The starting design was an 80-residue minibinder that lay against a Rap1a immunity protein domain-containing protein from Gammaproteobacteria, meeting it mainly through the binder's first and fourth helices. All structures and binding effects described here came from computation rather than measurement.

Target sequence: MHKILFLLTIILLSQPVAIRAQESPQVLGYGVKGCDHYNHSYNGWQEGQGDHIAEYIHYRDWLTGLVTGLSLATGTDVLKGVDVKGAMRRIQLYCDEHPTDDFFTASMDLIRLLSNLK

Starting design: SLRQLLINLVRYYKQKEVAKARANGDDAEETARITDEIISYLENGEAEKALELHKKFVAKVGPNGLSLFLEDFMKKVIAQ

Modelled complex:
């Protein structure tokens, strides 16, 4: 009885999810927003503008989630001890030069640069 | 696994580069074929070949933060 139920559970868990198996995993949330949108929120946050502060916090929280996941997956501190506010400033610099890239791509540039220890 | 994480990141990279190729009037089908070949090399444990092909592709389309991160990640997988 239990062995048959266990086998059925394994079979159900092994069923392919066609979309997931065929498509790349999605980057969700604020990571897909453009660098120009991020920079607009960053500048408003620096100036204390209320709507931009809330938007900036969404980008910060998204980055924190990404960093947590990558650090756990790699077994390393991917920010190399750089605080999140400092990370956000460096991403703003990347986005000034790459306004059509997304926030995820800019975050990857930051993590790469920190890993190279320049 | 780090290999599966890398493969999934290259799958996302493919999505973005294919979309960019379409928006620029470039050959999106060729972009998909090349990035699928990179993925296939990674799936087959041929990370050295994946890195070599990825570098050639990046030289053609131009680097960005994700493509450069992927180069470093592929080097990490090779070193295992």
């Amino acid at each position: 009885m239990h062995k048959i139920l266990f086998l059925l559970t394994i079979i159900l868990l092994s069923q392919p999810v066609a979309i997931r198996a065929q498509e790349s995993p999605q980057v969700l949330g604020y990571g897909v927003k453009g660098c120009d949108h991020y920079n607009h929120s960053y500048n408003g946050w620096q100036e204390g503008q209320g709507d931009h502060i809330a938007e900036y916090i969404h980008y910060r929280d998204w980055l924190t989630g990404l960093v947590t996941g990558l650090s756990l997956a790699t077994g390393t501190d991917v920010l190399k001890g750089v605080d999140v506010k400092g990370a956000m400033r460096r991403i703003q610099l990347y986005c000034d030069e790459h306004p059509t890239d997304d926030f995820f791509t800019a975050s990857m540039d930051l993590i790469r640069l920190l890993s190279n220890l320049k | 696994s780090l290999r599966q994480l890398l493969i999934n990141l290259v799958r996302y990279y493919k999505q973005k580069e294919v979309a960019k190729a379409r928006a620029n009037g470039d050959d999106a089908e060729e972009t998909a074929r090349i990035t699928d070949e990179i993925i296939s090399y990674l799936e087959n444990g041929e990370a050295e070949k994946a890195l070599e092909l990825h570098k050639k592709f990046v030289a053609k389309v131009g680097p960005n933060g994700l493509s450069l991160f992927l180069e470093d990640f592929m080097k990490k997988v090779i070193a295992q």

On binder helix 1, L2 rested on target T74, while N8, R11 and Q15 met the target loop around S24 and P25. Binder Y12 lay against target V27 and F104 and hydrogen-bonded to target D102, which also formed a salt bridge with binder K16.

Just before helix 4, binder N64 touched target T105. Within that helix, the backbone of G65 hydrogen-bonded to target Y94, L66 covered target F104 and M108, and L68, F69 and D72 gathered around target R112. Binder F69 also reached target M108 and I111, and binder D72 hydrogen-bonded to target N116.

In each round, replacements were made in the binder, starting from the best design so far, and were kept only if predicted binding improved.

## Round 1: Y12F

Carrying Y12F, the binder formed a weaker predicted interaction than the starting design. The ring still met target V27 and F104, but the hydrogen bond to target D102 disappeared with the hydroxyl. An aromatic ring alone seemed insufficient here.

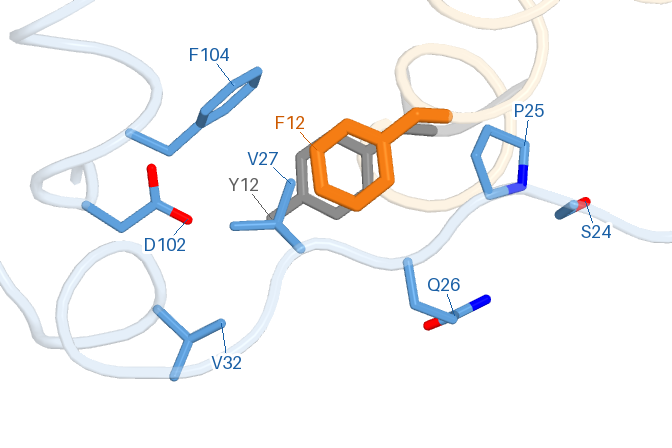
Y12F, with the old side chain in gray, the new one in orange, and target residues including V27, D102 and F104 in blue. These views use one predicted model apiece and draw its polar contacts as dashes; the discussion ignores those that don't recur across predictions.

## Round 2: G65S

G65S was expected to weaken binding greatly. Glycine had placed the backbone within hydrogen-bonding reach of target Y94, whereas the serine variant could not be positioned reliably. That close approach may have left no room for even a small side chain.

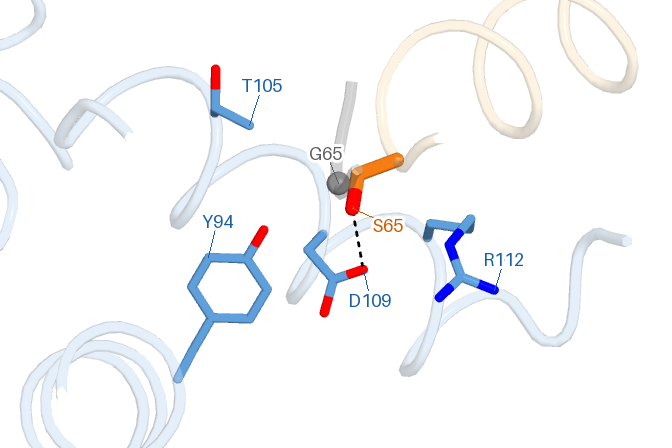
G65S beside target Y94, T105 and D109.

## Round 3: G65N

With G65N in place, modelled binding fell sharply. No dependable arrangement of the complex emerged. Asparagine can adopt some backbone conformations typical of glycine, but apparently could not stand in for it next to target Y94.

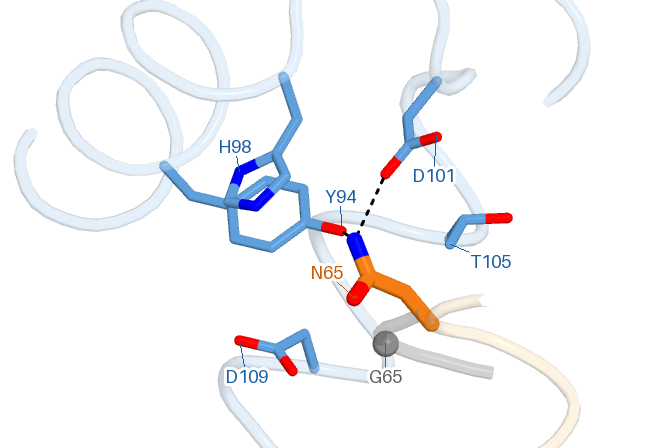
G65N near target Y94, H98 and T105.

## Round 4: K16H and F69L

With K16H and F69L, the binder was predicted to bind far less avidly. Histidine, shorter than lysine and mostly neutral, gave up the salt bridge and only grazed target D102. Leucine still reached target M108, I111 and R112, though with a smaller side chain. Binder L5 gained contact with target L70 as binder L2 left target T74. Either replacement could have contributed to the loss.

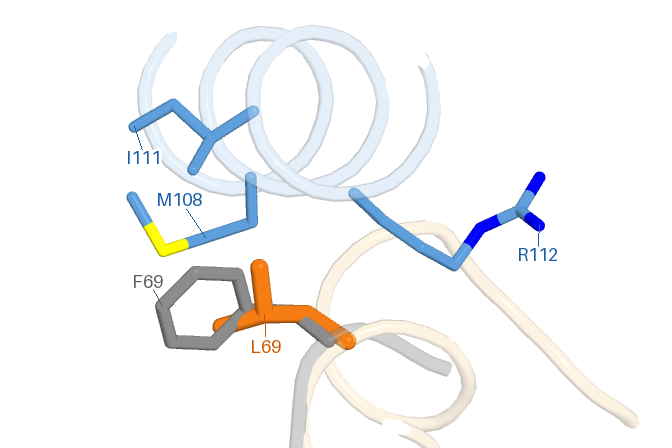
F69L against target M108, I111 and R112.

## Round 5: K16R and G65Y

According to the prediction, the variant with K16R and G65Y bound far worse than the starting design. Its placement on the target was uncertain. Arginine preserved the charge suited to target D102, so the bulky tyrosine was the likelier cause, given the earlier results at position 65.

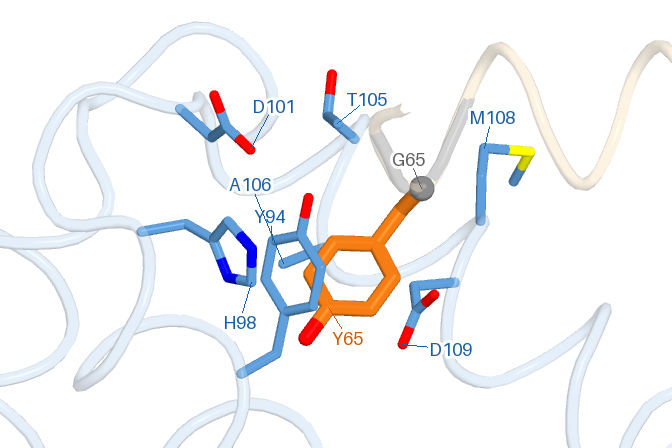
G65Y, laid onto the earlier design's pose, near target Y94, T105 and D109.

## Round 6: G65K

Carrying G65K, the binder had a much weaker computed interaction with the target. Again no trustworthy binding geometry was found. Small, aromatic and charged side chains had now fared alike, suggesting that the approach to target Y94 depended on glycine's size or backbone freedom.

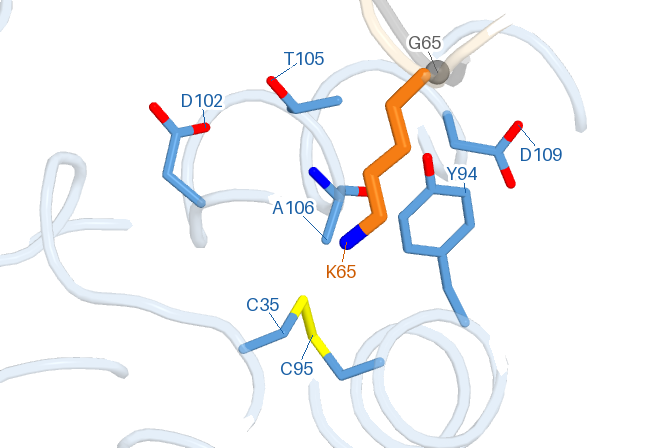
G65K, overlaid on the earlier design's pose, among target Y94, T105 and A106.

## Round 7: L68Y

L68Y was predicted to weaken binding, and the starting design remained the best so far. Tyrosine leaned on target R112 just as leucine had, so the contacts did not explain the difference.

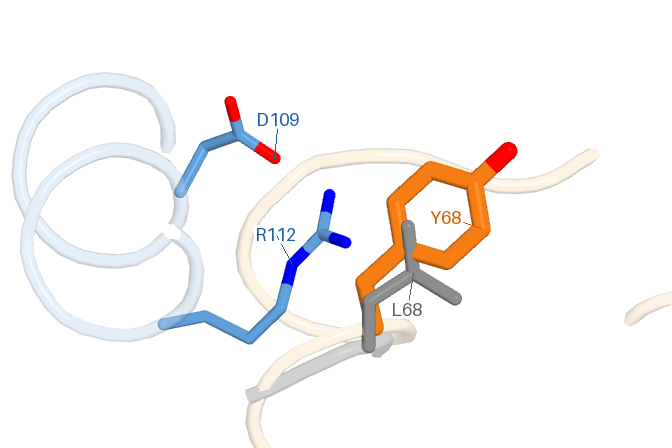
L68Y beside target D109 and R112.

## Round 8: L9Y

With L9Y in place, predicted binding rose, and this variant became the best design so far. Leucine on helix 1 had only brushed target F104, while tyrosine settled against both F104 and M108. The larger ring probably covered this nonpolar patch more fully, outweighing the loosening of binder N8 from target P25 and of binder R11 from target S24.

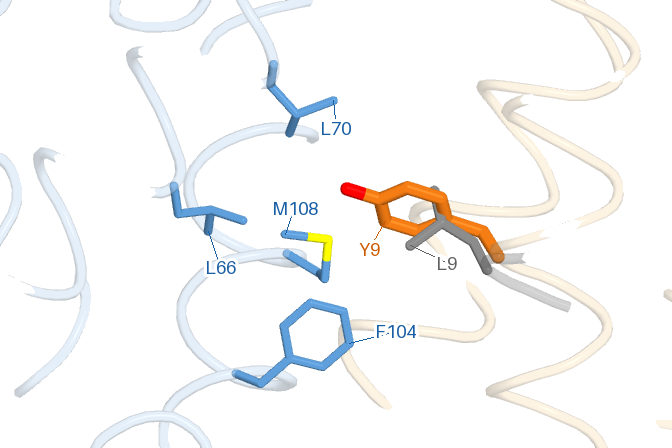
L9Y with target L70, F104 and M108.

## Round 9: R11H and L68E

With R11H and L68E, the binder was expected to bind much less avidly than the L9Y design. The original residues had rested on target P25 and R112 respectively, but the variant could not be placed with confidence. Glutamate might have been expected to pair with arginine, yet no benefit was evident, and the effects of the replacements could not be separated.

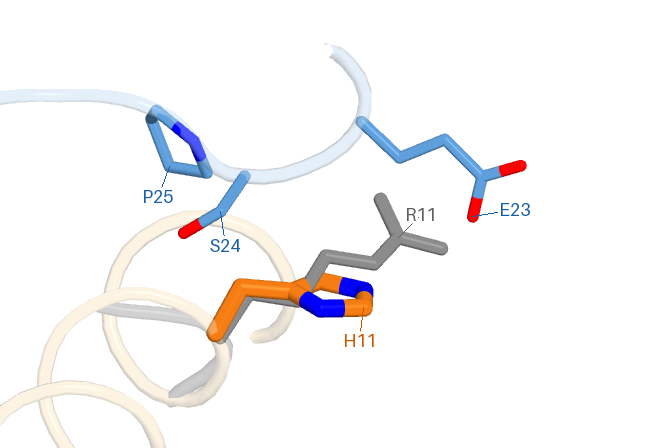
R11H, laid onto the earlier design's pose, beside target E23, S24 and P25.

## Round 10: N8F and Y9L

In the prediction, the variant with N8F and Y9L bound about as well as the best design so far, and it was not kept. Binder F8 lay on target P25 and Q26, while L9 retained target F104 but lost M108. Among other shifts, binder Y12 regained its hydrogen bond to target D102 and binder Q15 lost one to target Q26. Gains and losses may have cancelled.

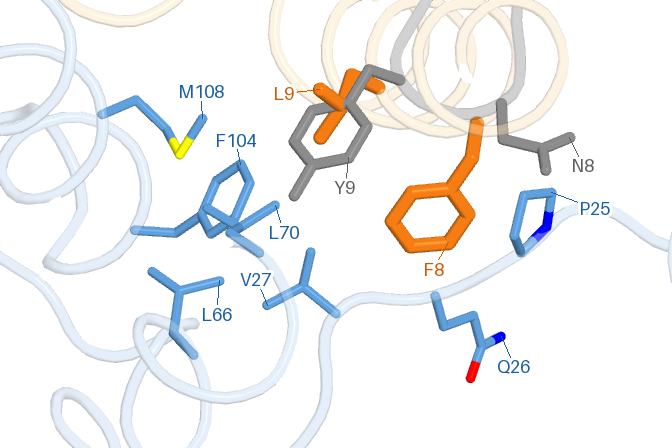
N8F and Y9L with target P25, Q26, F104 and M108.

## Round 11: F69L

Carrying F69L, the binder formed a far weaker predicted interaction than the best design so far. Phenylalanine had spanned target M108, I111 and R112, and without it the complex had no well-defined arrangement. Its broad ring seemed to matter beyond simple hydrophobicity, which could also account for round 4.

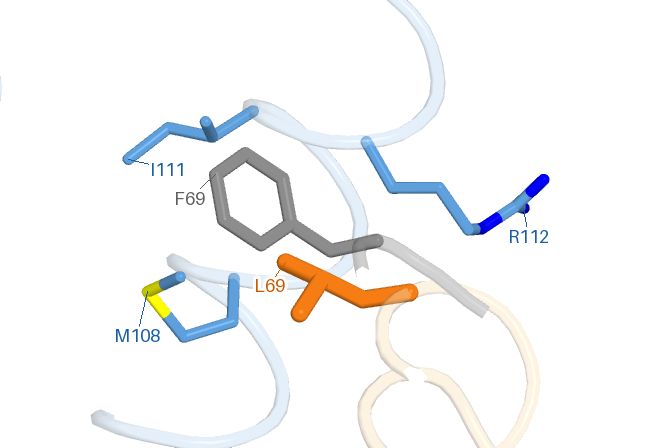
F69L facing target M108, I111 and R112.

## Round 12: N8L

N8L was expected to weaken binding. Asparagine had skimmed target P25, and leucine found no lasting partner. Hydrogen bonds from binder Q15 to target Q26 and from binder D72 to target N116 were lost, perhaps outweighing the contacts gained with target D102 and T105.

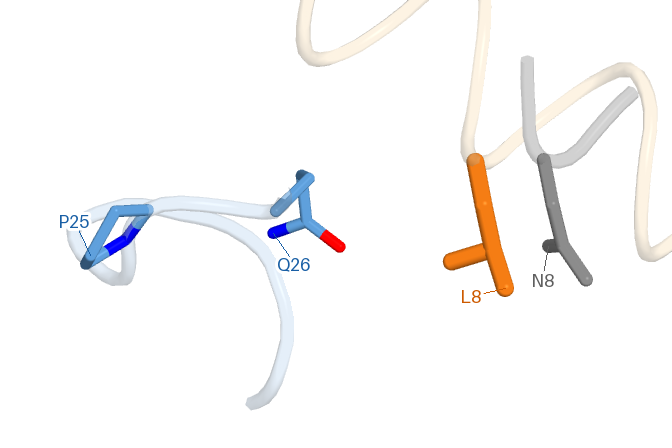
N8L near target P25 and Q26.

## Round 13: Y12F

With Y12F in place, this time in the L9Y design, computed binding fell steeply. Tyrosine had lain against target P25, V27 and F104, whereas the variant had no reliable placement. Binder Y12 lacked the hydrogen bond to target D102 in this background, so that bond alone could not explain the preference for the hydroxyl.

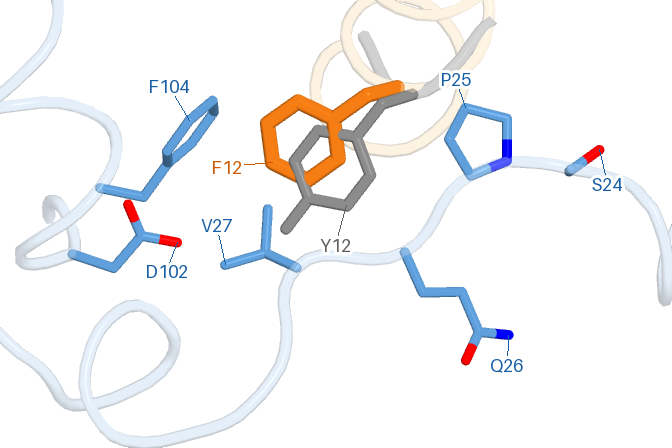
Y12F among target P25, V27, D102 and F104.

## Round 14: L68S and F69L

With L68S and F69L, the modelled binder held the target far less avidly. Both replacements shrank side chains that had flanked target R112, and no convincing complex remained. Since F69L had been very damaging alone, the round revealed little about serine.

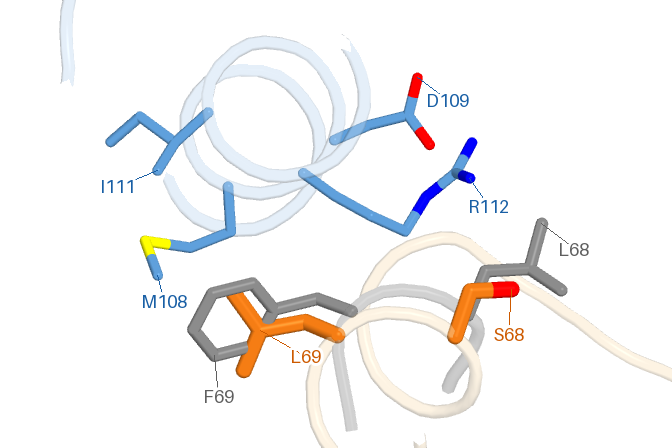
L68S and F69L near target M108, I111 and R112.

## Round 15: N8F

According to the prediction, the N8F variant bound worse than the best design so far. The ring spread over target P25, Q26 and V27, but binder R11 and Q15 lost their hold on that loop. Despite further gains at target D102 and T105, the new packing may have displaced more useful interactions.

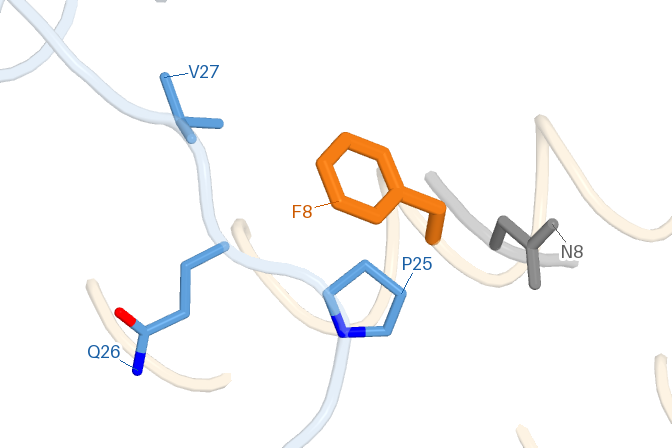
N8F against target P25, Q26 and V27.

## Round 16: L68N

Carrying L68N, the binder had a much weaker predicted interaction. Asparagine still touched target R112, although binder Q15 lost its hydrogen bond to target Q26. A polar amide was probably a poorer match than leucine for the hydrocarbon stem of arginine, and the earlier tyrosine result suggested that shape counted too.

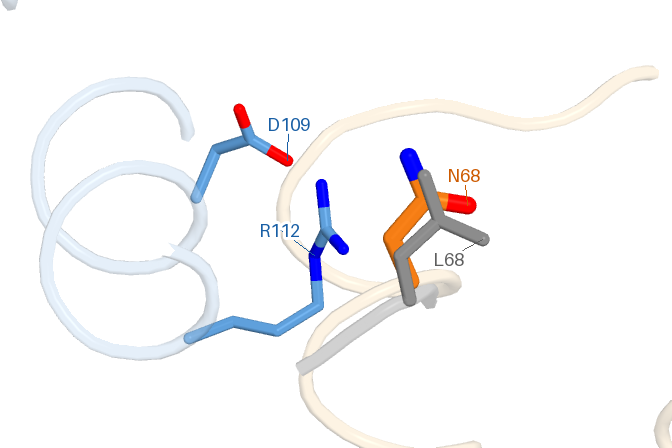
L68N beside target D109 and R112.

## Round 17: L66F

L66F was predicted to strengthen binding, and it joined L9Y in the best design so far. Like leucine, phenylalanine on helix 4 sat against target F104 and M108, but its ring plausibly filled the space better. Binder Y9 meanwhile lost contact with target F104, hinting that the two positions shared this patch.

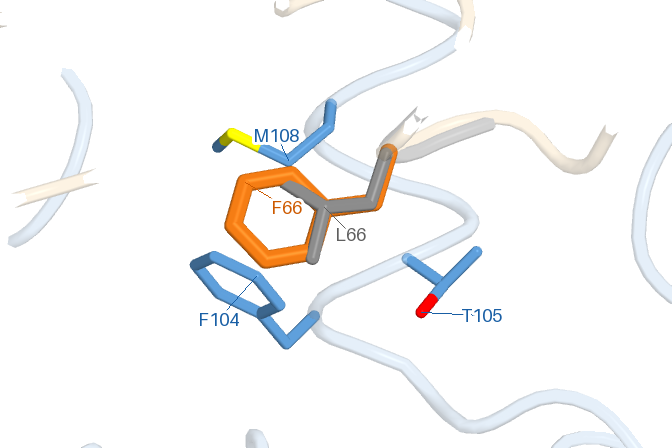
L66F against target F104, T105 and M108.

## Round 18: Y9L and R11K

With Y9L and R11K in place, predicted binding rose, and both were kept. Leucine only grazed target M108, on which tyrosine had rested, while lysine preserved arginine's contact with target P25. These contacts did not explain the gain, and neither replacement could be credited alone. Binder F66 may have made a large residue at position 9 unnecessary.

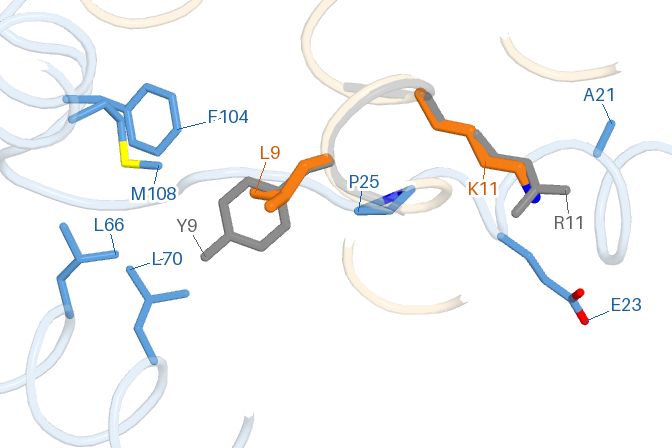
Y9L and R11K with target E23, P25, F104 and M108.

## The design and its interface

The round 18 variant was the best overall, with a confidently modelled interface and far better predicted binding than the start. Because position 9 had returned to leucine, it differed from the start only by R11K and L66F.

Final design: SLRQLLINLVKYYKQKEVAKARANGDDAEETARITDEIISYLENGEAEKALELHKKFVAKVGPNGFSLFLEDFMKKVIAQ

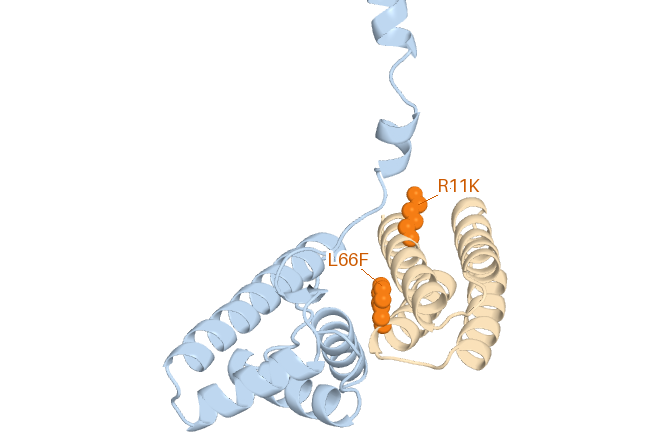
The final complex, with the target in pale blue, the binder in pale orange, and the changed side chains K11 and F66 as orange spheres.

The predictions favored a binder that covered the target's nonpolar helical surface at F104, M108 and I111 with phenylalanines at binder positions 66 and 69. They also favored glycine at 65 beside target Y94, leucine at 68 against target R112, and tyrosine at 12 against target V27 and F104. Tyrosine at 9 helped in the starting background but was dispensable alongside F66 and K11. Binder K11 rested on target P25, K16 paired with target D102, and D72 hydrogen-bonded to target N116, although none of these positions was varied alone.

The changes to avoid, by the same predictions, were adding a side chain at binder position 65, shrinking F69 to leucine, removing the hydroxyl of Y12, putting a polar residue or tyrosine at 68, and making position 8 hydrophobic on its own.